# Substitutions in an antibody Fv against a peptidyl-prolyl cis-trans isomerase

The target was a peptidyl-prolyl cis-trans isomerase from Gammaproteobacteria.

Target sequence: MSEYRIDEGMEVTLHFTLKLEDGTVVDSTRDKEPATFQVGDGNLPPGFERPLEGMTGGESGSFEITPEHGFGQHNPQNVQMLSRDDFAEIEPEIGTVMSFADPAGGELPGVIVAINERQVEVDFNHPLAGRTLTFEVEVLDVKPAHTH

Starting Fv, with heavy (HC) and light (LC) chains each numbered sequentially: VH: EVQLQESGPSLVKPSQTLSLTCSVTGDSILSNPQSWIRKFPGNKLEYMGYIYLLIHTDYHPSLKSRISITRDTSKNQYYLQLNSVTTEDTATYYCASFIFIVWGAGTTVTVSS VL: DIVLTQSPATLSVTPGDSVSLSCRASQSVRSRFHWYQQKSHESPRLLIKYASTLASGIPSRFSGSGSGTDFTLSINSVETEDFGMYFCQQDDDDLITFGGGTKLEIK

Predicted complex (target, then binder):
């Protein structure tokens, strides 16, 4: 069986698990089909693709992805405290995404991050902004990619 | 302002693969779930699936065996592939972002001999 | 799967009339329920989120009510630009579903 390394022109099949600093799993293929992509096709952000270079089928790795190589820095000005009264029609739930009116017009998604009796904390950043992530990988197969 | 635009063939033969592109401007496709929805003749809407986060995908159960949603973050585009199409896949296909807050213009695909 | 049943299928009215469109869910969706409008040759747009909250930029003649299984979209004094298709949508379940639509047309 030919042994190919992850490099330009290769198709890669792998399982991954993406974790927060505290071990919380935020994305994983473990209960699903493995991911398949071509190196350089843009399916993975470069900060996640680059650590995979040189790996072969059957190898596993664990990589630390800093915010600048992952999903960017967290801007605390994008965290807002809203009144519980703004949620009269629907009970907010921590960890869910809801749509909110932007004062400048339009709608913005926000994540409910905390709730107390009077207020709801809503984070309008990307959910993984500012996070150092652990990217765990099991490479299942590496082979030459199709040209189409 | 976020804008989405579908592109791809308007005619596909039965048993072939339907491939569509959604081009996104005004925001990164990594920022929010990126979805495909279709509208059949007779105005019935069907959620097809989304891609989000790293390569997290979710697909309508009836489509799981033949659908693929992928992306290219360097082009800010995401893609629909639907294998083994039949005339029942004739529909207008929309890409959408933000839990269906922003929709593309739609592209009509006919599956016919 | 949660089935959303819209009625009527077609509603014919004169501009200035006030109307109500119904959507019934096969099981409770609490208030994770939304309304969309699609005019001819346009993309769908969000009208009402979470059963009763107007989306940004939507005229106040639109309103929504209901919770659980029975939901209503109301249009006070229909304007000529309001004719088109109206869809309900739920996202309380893992599988997102839409209603079959109500066509609002000129009498």

Nothing was measured experimentally; all structures and binding effects were computational predictions.

## Trial 1: HC H56M

HC H56M was evaluated, and the variant was predicted to bind about as strongly as the parent. In CDR-H2, histidine had hydrogen-bonded to and rested against target D27 and K32. Methionine lost K32 but stayed against D27, bonding to it through the backbone. The histidine's polar contacts therefore seemed dispensable. The parent was retained.

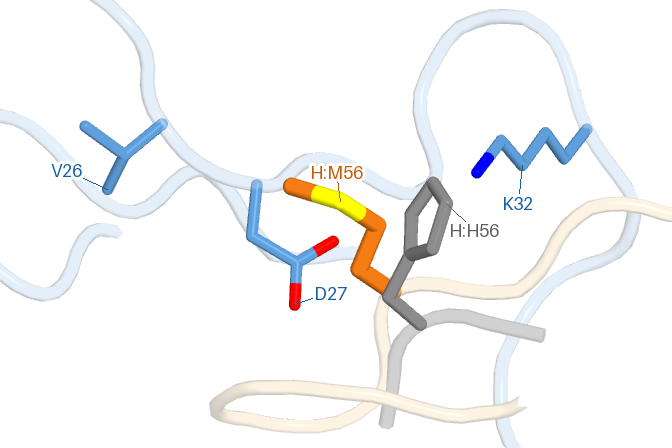
HC H56M beside target V26, D27 and K32, with the old side chain gray, the new one orange and target residues blue. Only one of the repeated predictions is pictured each time, with dashes for its possible hydrogen bonds; the text counts only contacts that most of the models share.

## Trial 2: HC P33L

The HC P33L variant was predicted to lose much of its affinity. This CDR-H1 proline had no stable target contact, and the variant could not be placed reliably, so contacts did not explain the loss. Proline may have helped shape the loop.

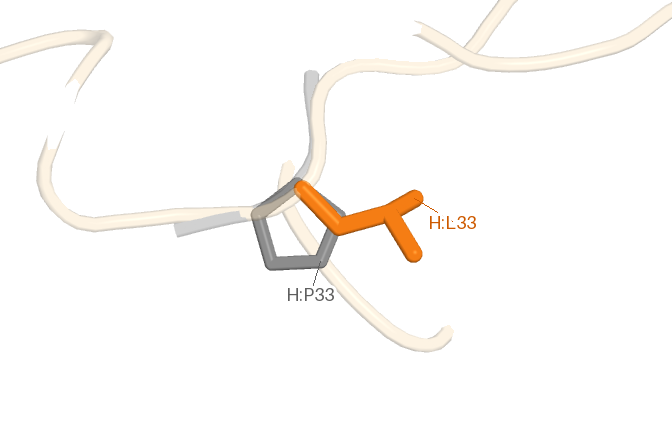
HC P33L, with no target residue near enough to draw.

## Trial 3: LC Y50E

The LC Y50E variant was expected to show weaker binding than the parent. The CDR-L2 tyrosine had lain against target I90 and M98 and hydrogen-bonded to the S99 backbone. No dependable binding mode emerged for glutamate, whose charge probably suited this nonpolar patch poorly.

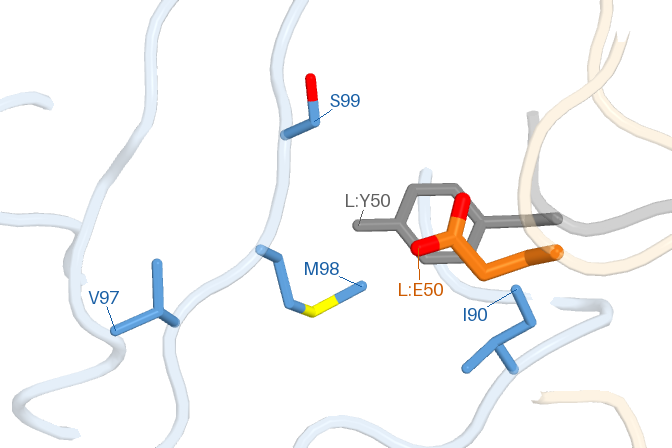
LC Y50E with target I90, V97, M98 and S99.

## Trial 4: HC Y52N + LC R32V

HC Y52N + LC R32V made predicted binding far weaker. HC Y52 in CDR-H2 had only grazed target D27 and P127, as LC R32 in CDR-L1 had grazed target I90 and V97. The variant's placement was uncertain. Such light contacts did not account for the loss, and neither substitution could be blamed individually.

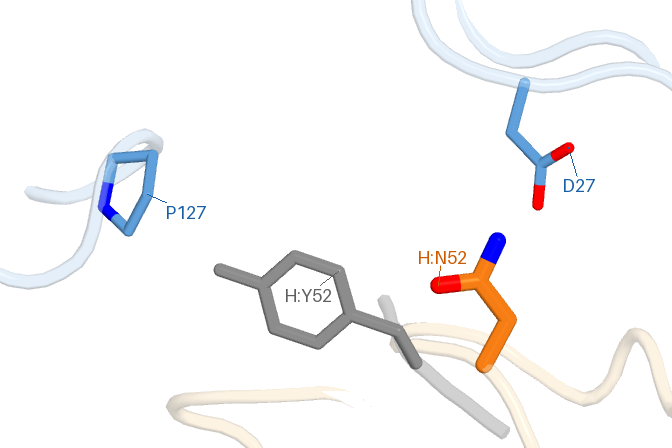
HC Y52N with target D27 and P127.

## Trial 5: HC F98Y

For HC F98Y, the computed verdict was an equivalent binder. Neither ring made a lasting target contact from this CDR-H3 position, so the added hydroxyl apparently gained nothing. Packing of HC L53 against target D27 and of HC R71 against target N43 disappeared without evident cost. Phenylalanine stayed.

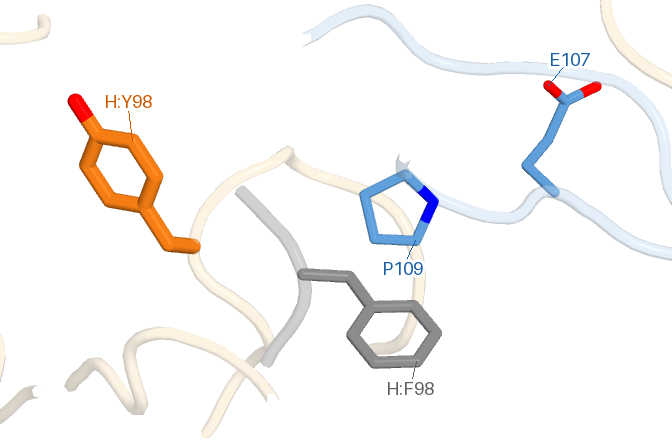
HC F98Y with target E107 and P109.

## Trial 6: HC I55W

On evaluation, HC I55W was predicted to bind more strongly than the parent. Isoleucine in CDR-H2 had contacted target F16, A35, F37 and L44. Tryptophan kept these, reached N43 and added a backbone hydrogen bond to D27. Its broad ring probably filled this largely hydrophobic surface better.

Nearby, HC H56 traded its earlier contacts with target D27 for a backbone hydrogen bond, and HC L53 lost its packing there. HC Y52 settled against target P127, and HC I99 against target S99. This variant became the parent.

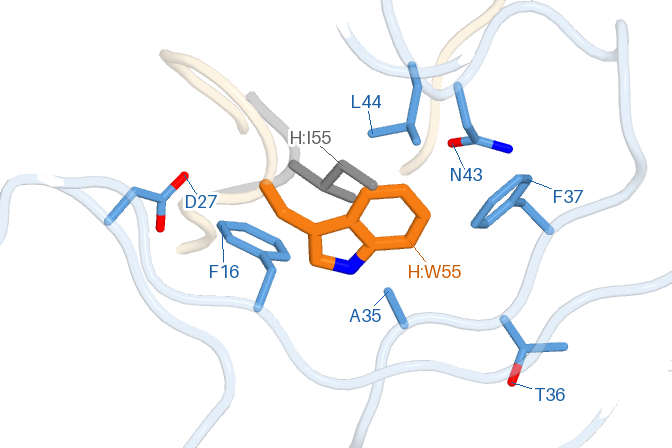
HC I55W with target F16, D27, A35, F37, N43 and L44.

## Trial 7: HC H56M + LC R32K

The HC H56M + LC R32K variant was predicted to gain affinity. HC M56 preserved the backbone bond to target D27, while LC K32 sat against target I90, which arginine had only brushed. HC W55 also reached target T29, although the packing recently gained by HC Y52 and HC I99 was lost.

HC H56M alone had been neutral, but that was before tryptophan arrived next door, so the gain could not be assigned to either substitution. Both were carried forward.

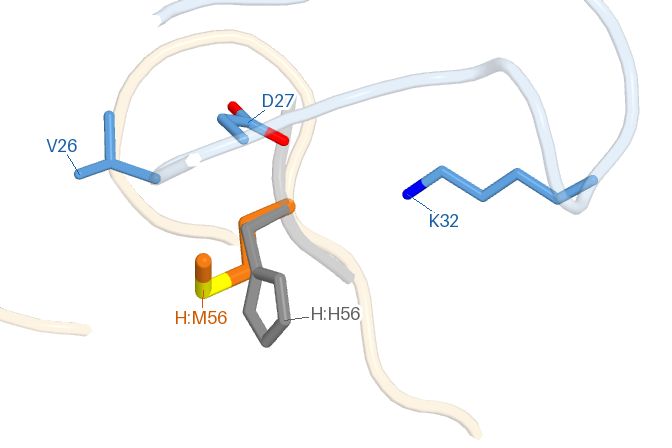
HC H56M with target V26, D27 and K32.

## Trial 8: HC Y52A

The HC Y52A variant was expected to show far weaker binding than the parent. Tyrosine had skimmed target D27, H126 and P127. Alanine skimmed only D27, and HC L54 gained contact with target F71. These small shifts did not explain so large a loss. The ring may have braced CDR-H2, which would also fit the result with asparagine in trial 4.

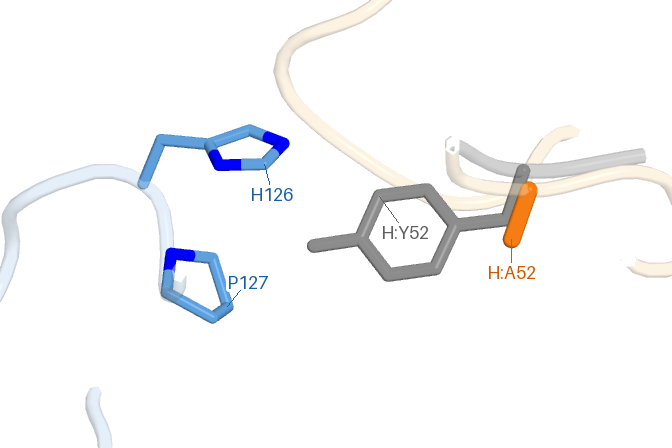
HC Y52A with target H126 and P127.

## Trial 9: LC K32S

LC K32S made essentially no difference to predicted binding. Serine gave up the lysine's packing against target I90 and formed no persistent contact of its own, suggesting that this packing contributed little. The parent kept lysine.

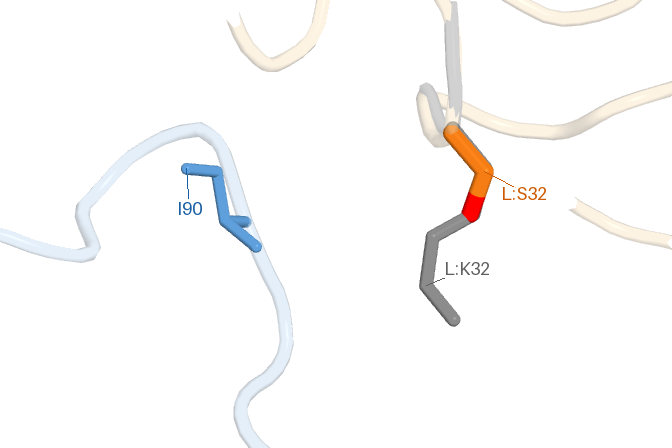
LC K32S with target I90.

## Trial 10: HC M56F

For HC M56F, the computed verdict was an impaired binder. The backbone hydrogen bond to target D27 survived, but neighboring HC W55 lost a backbone bond to target K32. The bulky phenyl ring may have been harder to accommodate than flexible methionine or the smaller histidine.

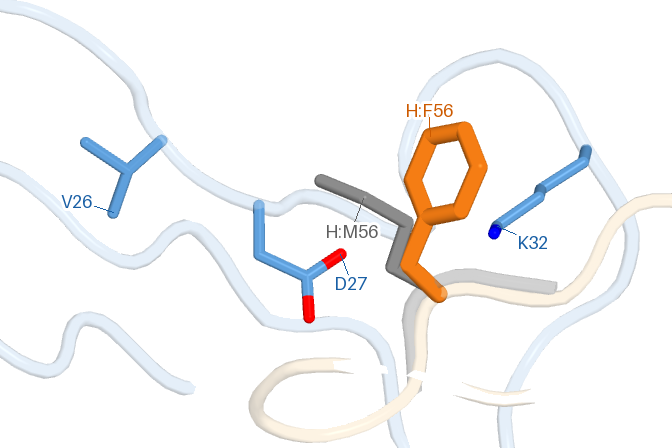
HC M56F with target V26, D27 and K32.

## Trial 11: LC K49M

LC K49M was evaluated, and the variant was predicted to bind far more weakly than the parent. This framework lysine had formed a salt bridge with target E107 and a hydrogen bond to the S99 backbone. Methionine, similar in length but uncharged, could form neither and instead leaned on target M98 and S99.

Hydrogen bonds from LC Y50 to target S99 and from LC S52 to target E89 also vanished. The lysine's charged tip thus appeared to anchor a wider polar network.

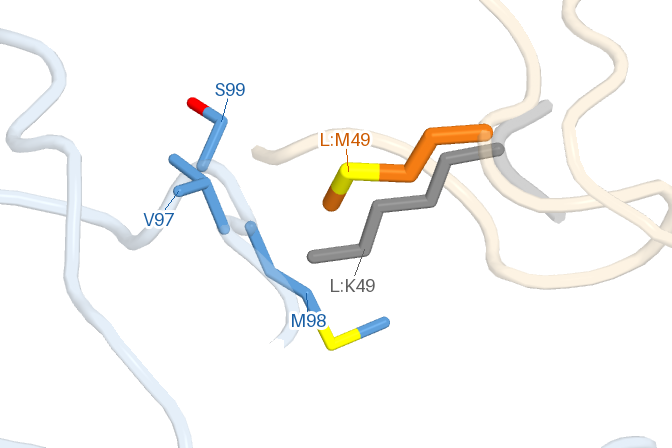
LC K49M with target V97, M98 and S99, the old binder overlaid on the new pose.

## Trial 12: LC Y50F + LC S52D

The LC Y50F + LC S52D variant was predicted to lose affinity. Phenylalanine still covered target I90 and M98 but, lacking the hydroxyl, lost the bond to the S99 backbone. Aspartate replaced serine's hydrogen bond to target E89 with a negative charge close to that acid. LC K49 also lost its packing against target E107. Either CDR-L2 substitution could have been responsible.

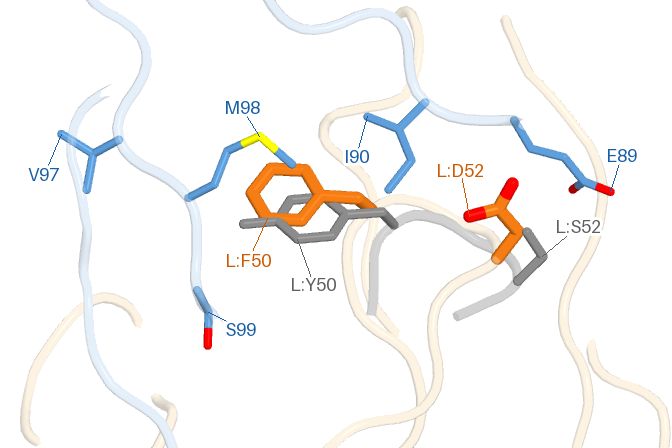
LC Y50F + LC S52D with target E89, I90, V97, M98 and S99.

## Trial 13: LC T53M

The LC T53M variant was expected to show stronger binding than the parent. Threonine in CDR-L2 had made only glancing contact with target E89, whereas methionine packed against I90. The longer nonpolar side chain probably extended coverage of the patch occupied by LC Y50. Elsewhere, HC L53 gained contact with target F71, and HC F98 with target S99. The substitution was carried forward.

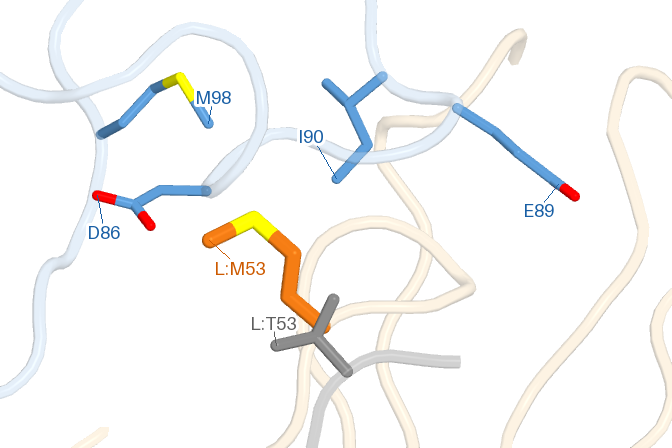
LC T53M with target D86, E89, I90 and M98.

## Trial 14: HC L54R

HC L54R made modelled binding far weaker. This CDR-H2 leucine had nestled among target F16, L18, P45, F48 and F135, with its backbone bonded to D27. The arginine variant gave no trustworthy pose, plausibly because a long, charged side chain is costly to bury in a hydrophobic pocket.

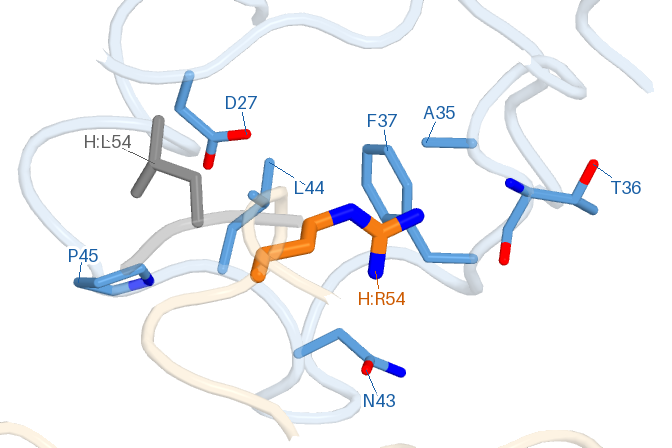
HC L54R overlaid on the earlier design's pose, with target D27, A35, F37, N43, L44 and P45.

## Trial 15: HC W55I

For the HC W55I reversion, the computed verdict was a weaker binder. Tryptophan had spanned target F16, T29, A35, T36, F37, N43 and L44, with backbone bonds to D27 and K32. Isoleucine merely brushed F16 and D27. HC L53 also lost contact with target L128, and HC M56 its bond to target D27, suggesting that the large ring helped seat the whole loop.

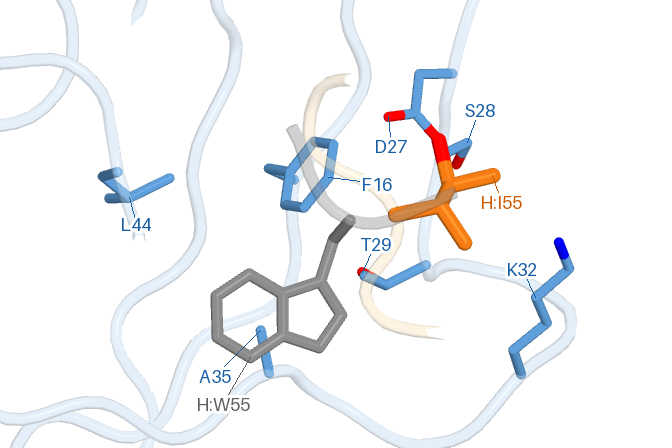
HC W55I with target F16, D27, T29, K32, A35 and L44.

## Trial 16: HC L53G

On evaluation, HC L53G was predicted to bind far more weakly than the parent. Leucine had rested on target D27, F71 and L128, whereas glycine held no lasting contact. HC W55 lost its contacts with target T29 and K32, and HC F98 its contact with target S99. Lost packing and a more flexible CDR-H2 were both plausible causes.

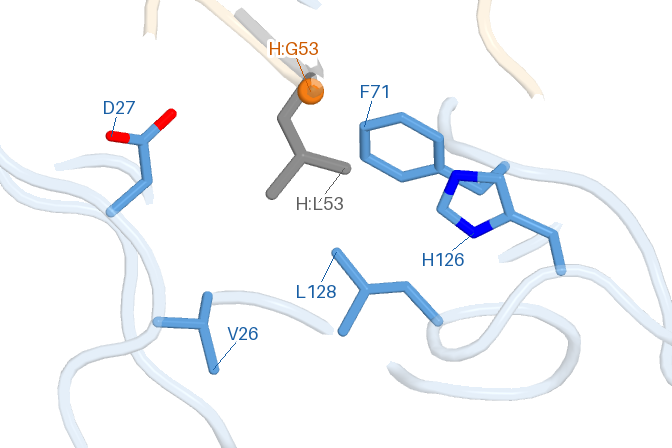
HC L53G with target V26, D27, F71, H126 and L128.

## Trial 17: HC L54M

The HC L54M variant was predicted to lose affinity. Methionine kept most pocket contacts and the backbone bond to target D27, but exchanged L18 for F71. Adjacent HC L53 lost its packing against target D27 and F71. The penalty was smaller than with arginine, suggesting that the pocket favored both nonpolar character and leucine's branched shape.

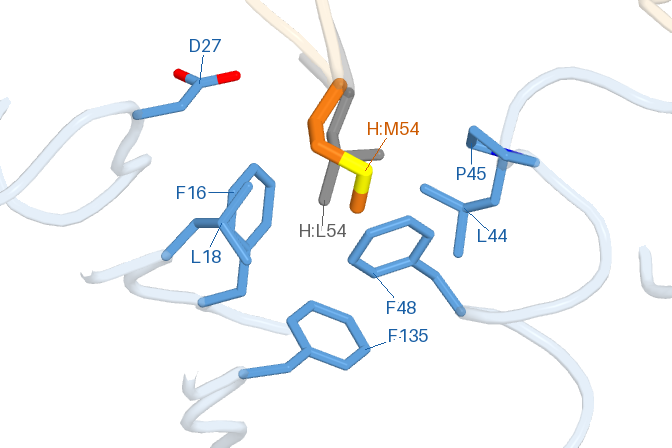
HC L54M with target F16, L18, D27, P45, F48 and F135.

## HC I55W + HC H56M + LC R32K + LC T53M

The best design combined these four substitutions. It was predicted to bind far better than the starting Fv, and its interface was modelled with confidence.

Final sequence: VH: EVQLQESGPSLVKPSQTLSLTCSVTGDSILSNPQSWIRKFPGNKLEYMGYIYLLWMTDYHPSLKSRISITRDTSKNQYYLQLNSVTTEDTATYYCASFIFIVWGAGTTVTVSS VL: DIVLTQSPATLSVTPGDSVSLSCRASQSVRSKFHWYQQKSHESPRLLIKYASMLASGIPSRFSGSGSGTDFTLSINSVETEDFGMYFCQQDDDDLITFGGGTKLEIK

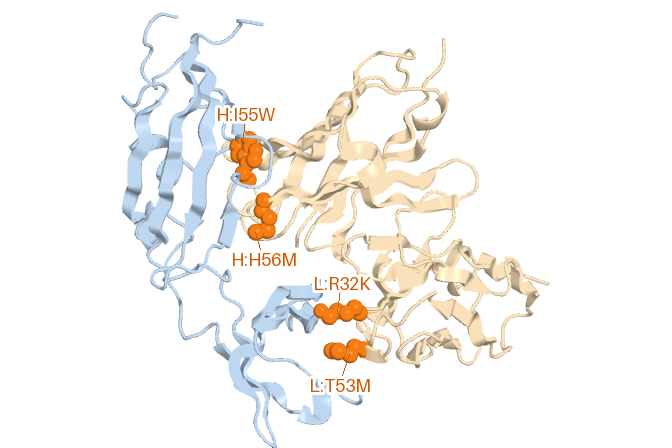
The whole final complex, with the target pale blue, the binder pale orange and side chains that differ from the start as orange spheres.

## What the predictions favored

On the heavy chain, the predictions favored a hydrophobic CDR-H2 tip: HC L53 against target F71 and L128, HC L54 in the pocket around target F16, F48 and F135, and the large aromatic HC W55 across target A35, F37 and L44. Backbone hydrogen bonds tied this loop to target D27. HC Y52 and HC P33 were worth keeping despite little direct contact, perhaps as structural supports.

On the light chain, they favored positively charged LC K49 opposite target E107, LC Y50 for both packing and a hydrogen bond to target S99, and nonpolar LC M53 against target I90. HC L30, R71, T73 and I101 and LC S56 also contacted the target but were never varied.

The predictions argued against charge at HC 54 or LC 50, smaller side chains at HC 52, 53 or 55, methionine at HC 54 or LC 49, and phenylalanine at HC 56. An acid facing target E89 was also suspect, though tested only in a pair. There was more latitude at LC 32, which accepted serine, and HC 98, which accepted tyrosine in the starting design.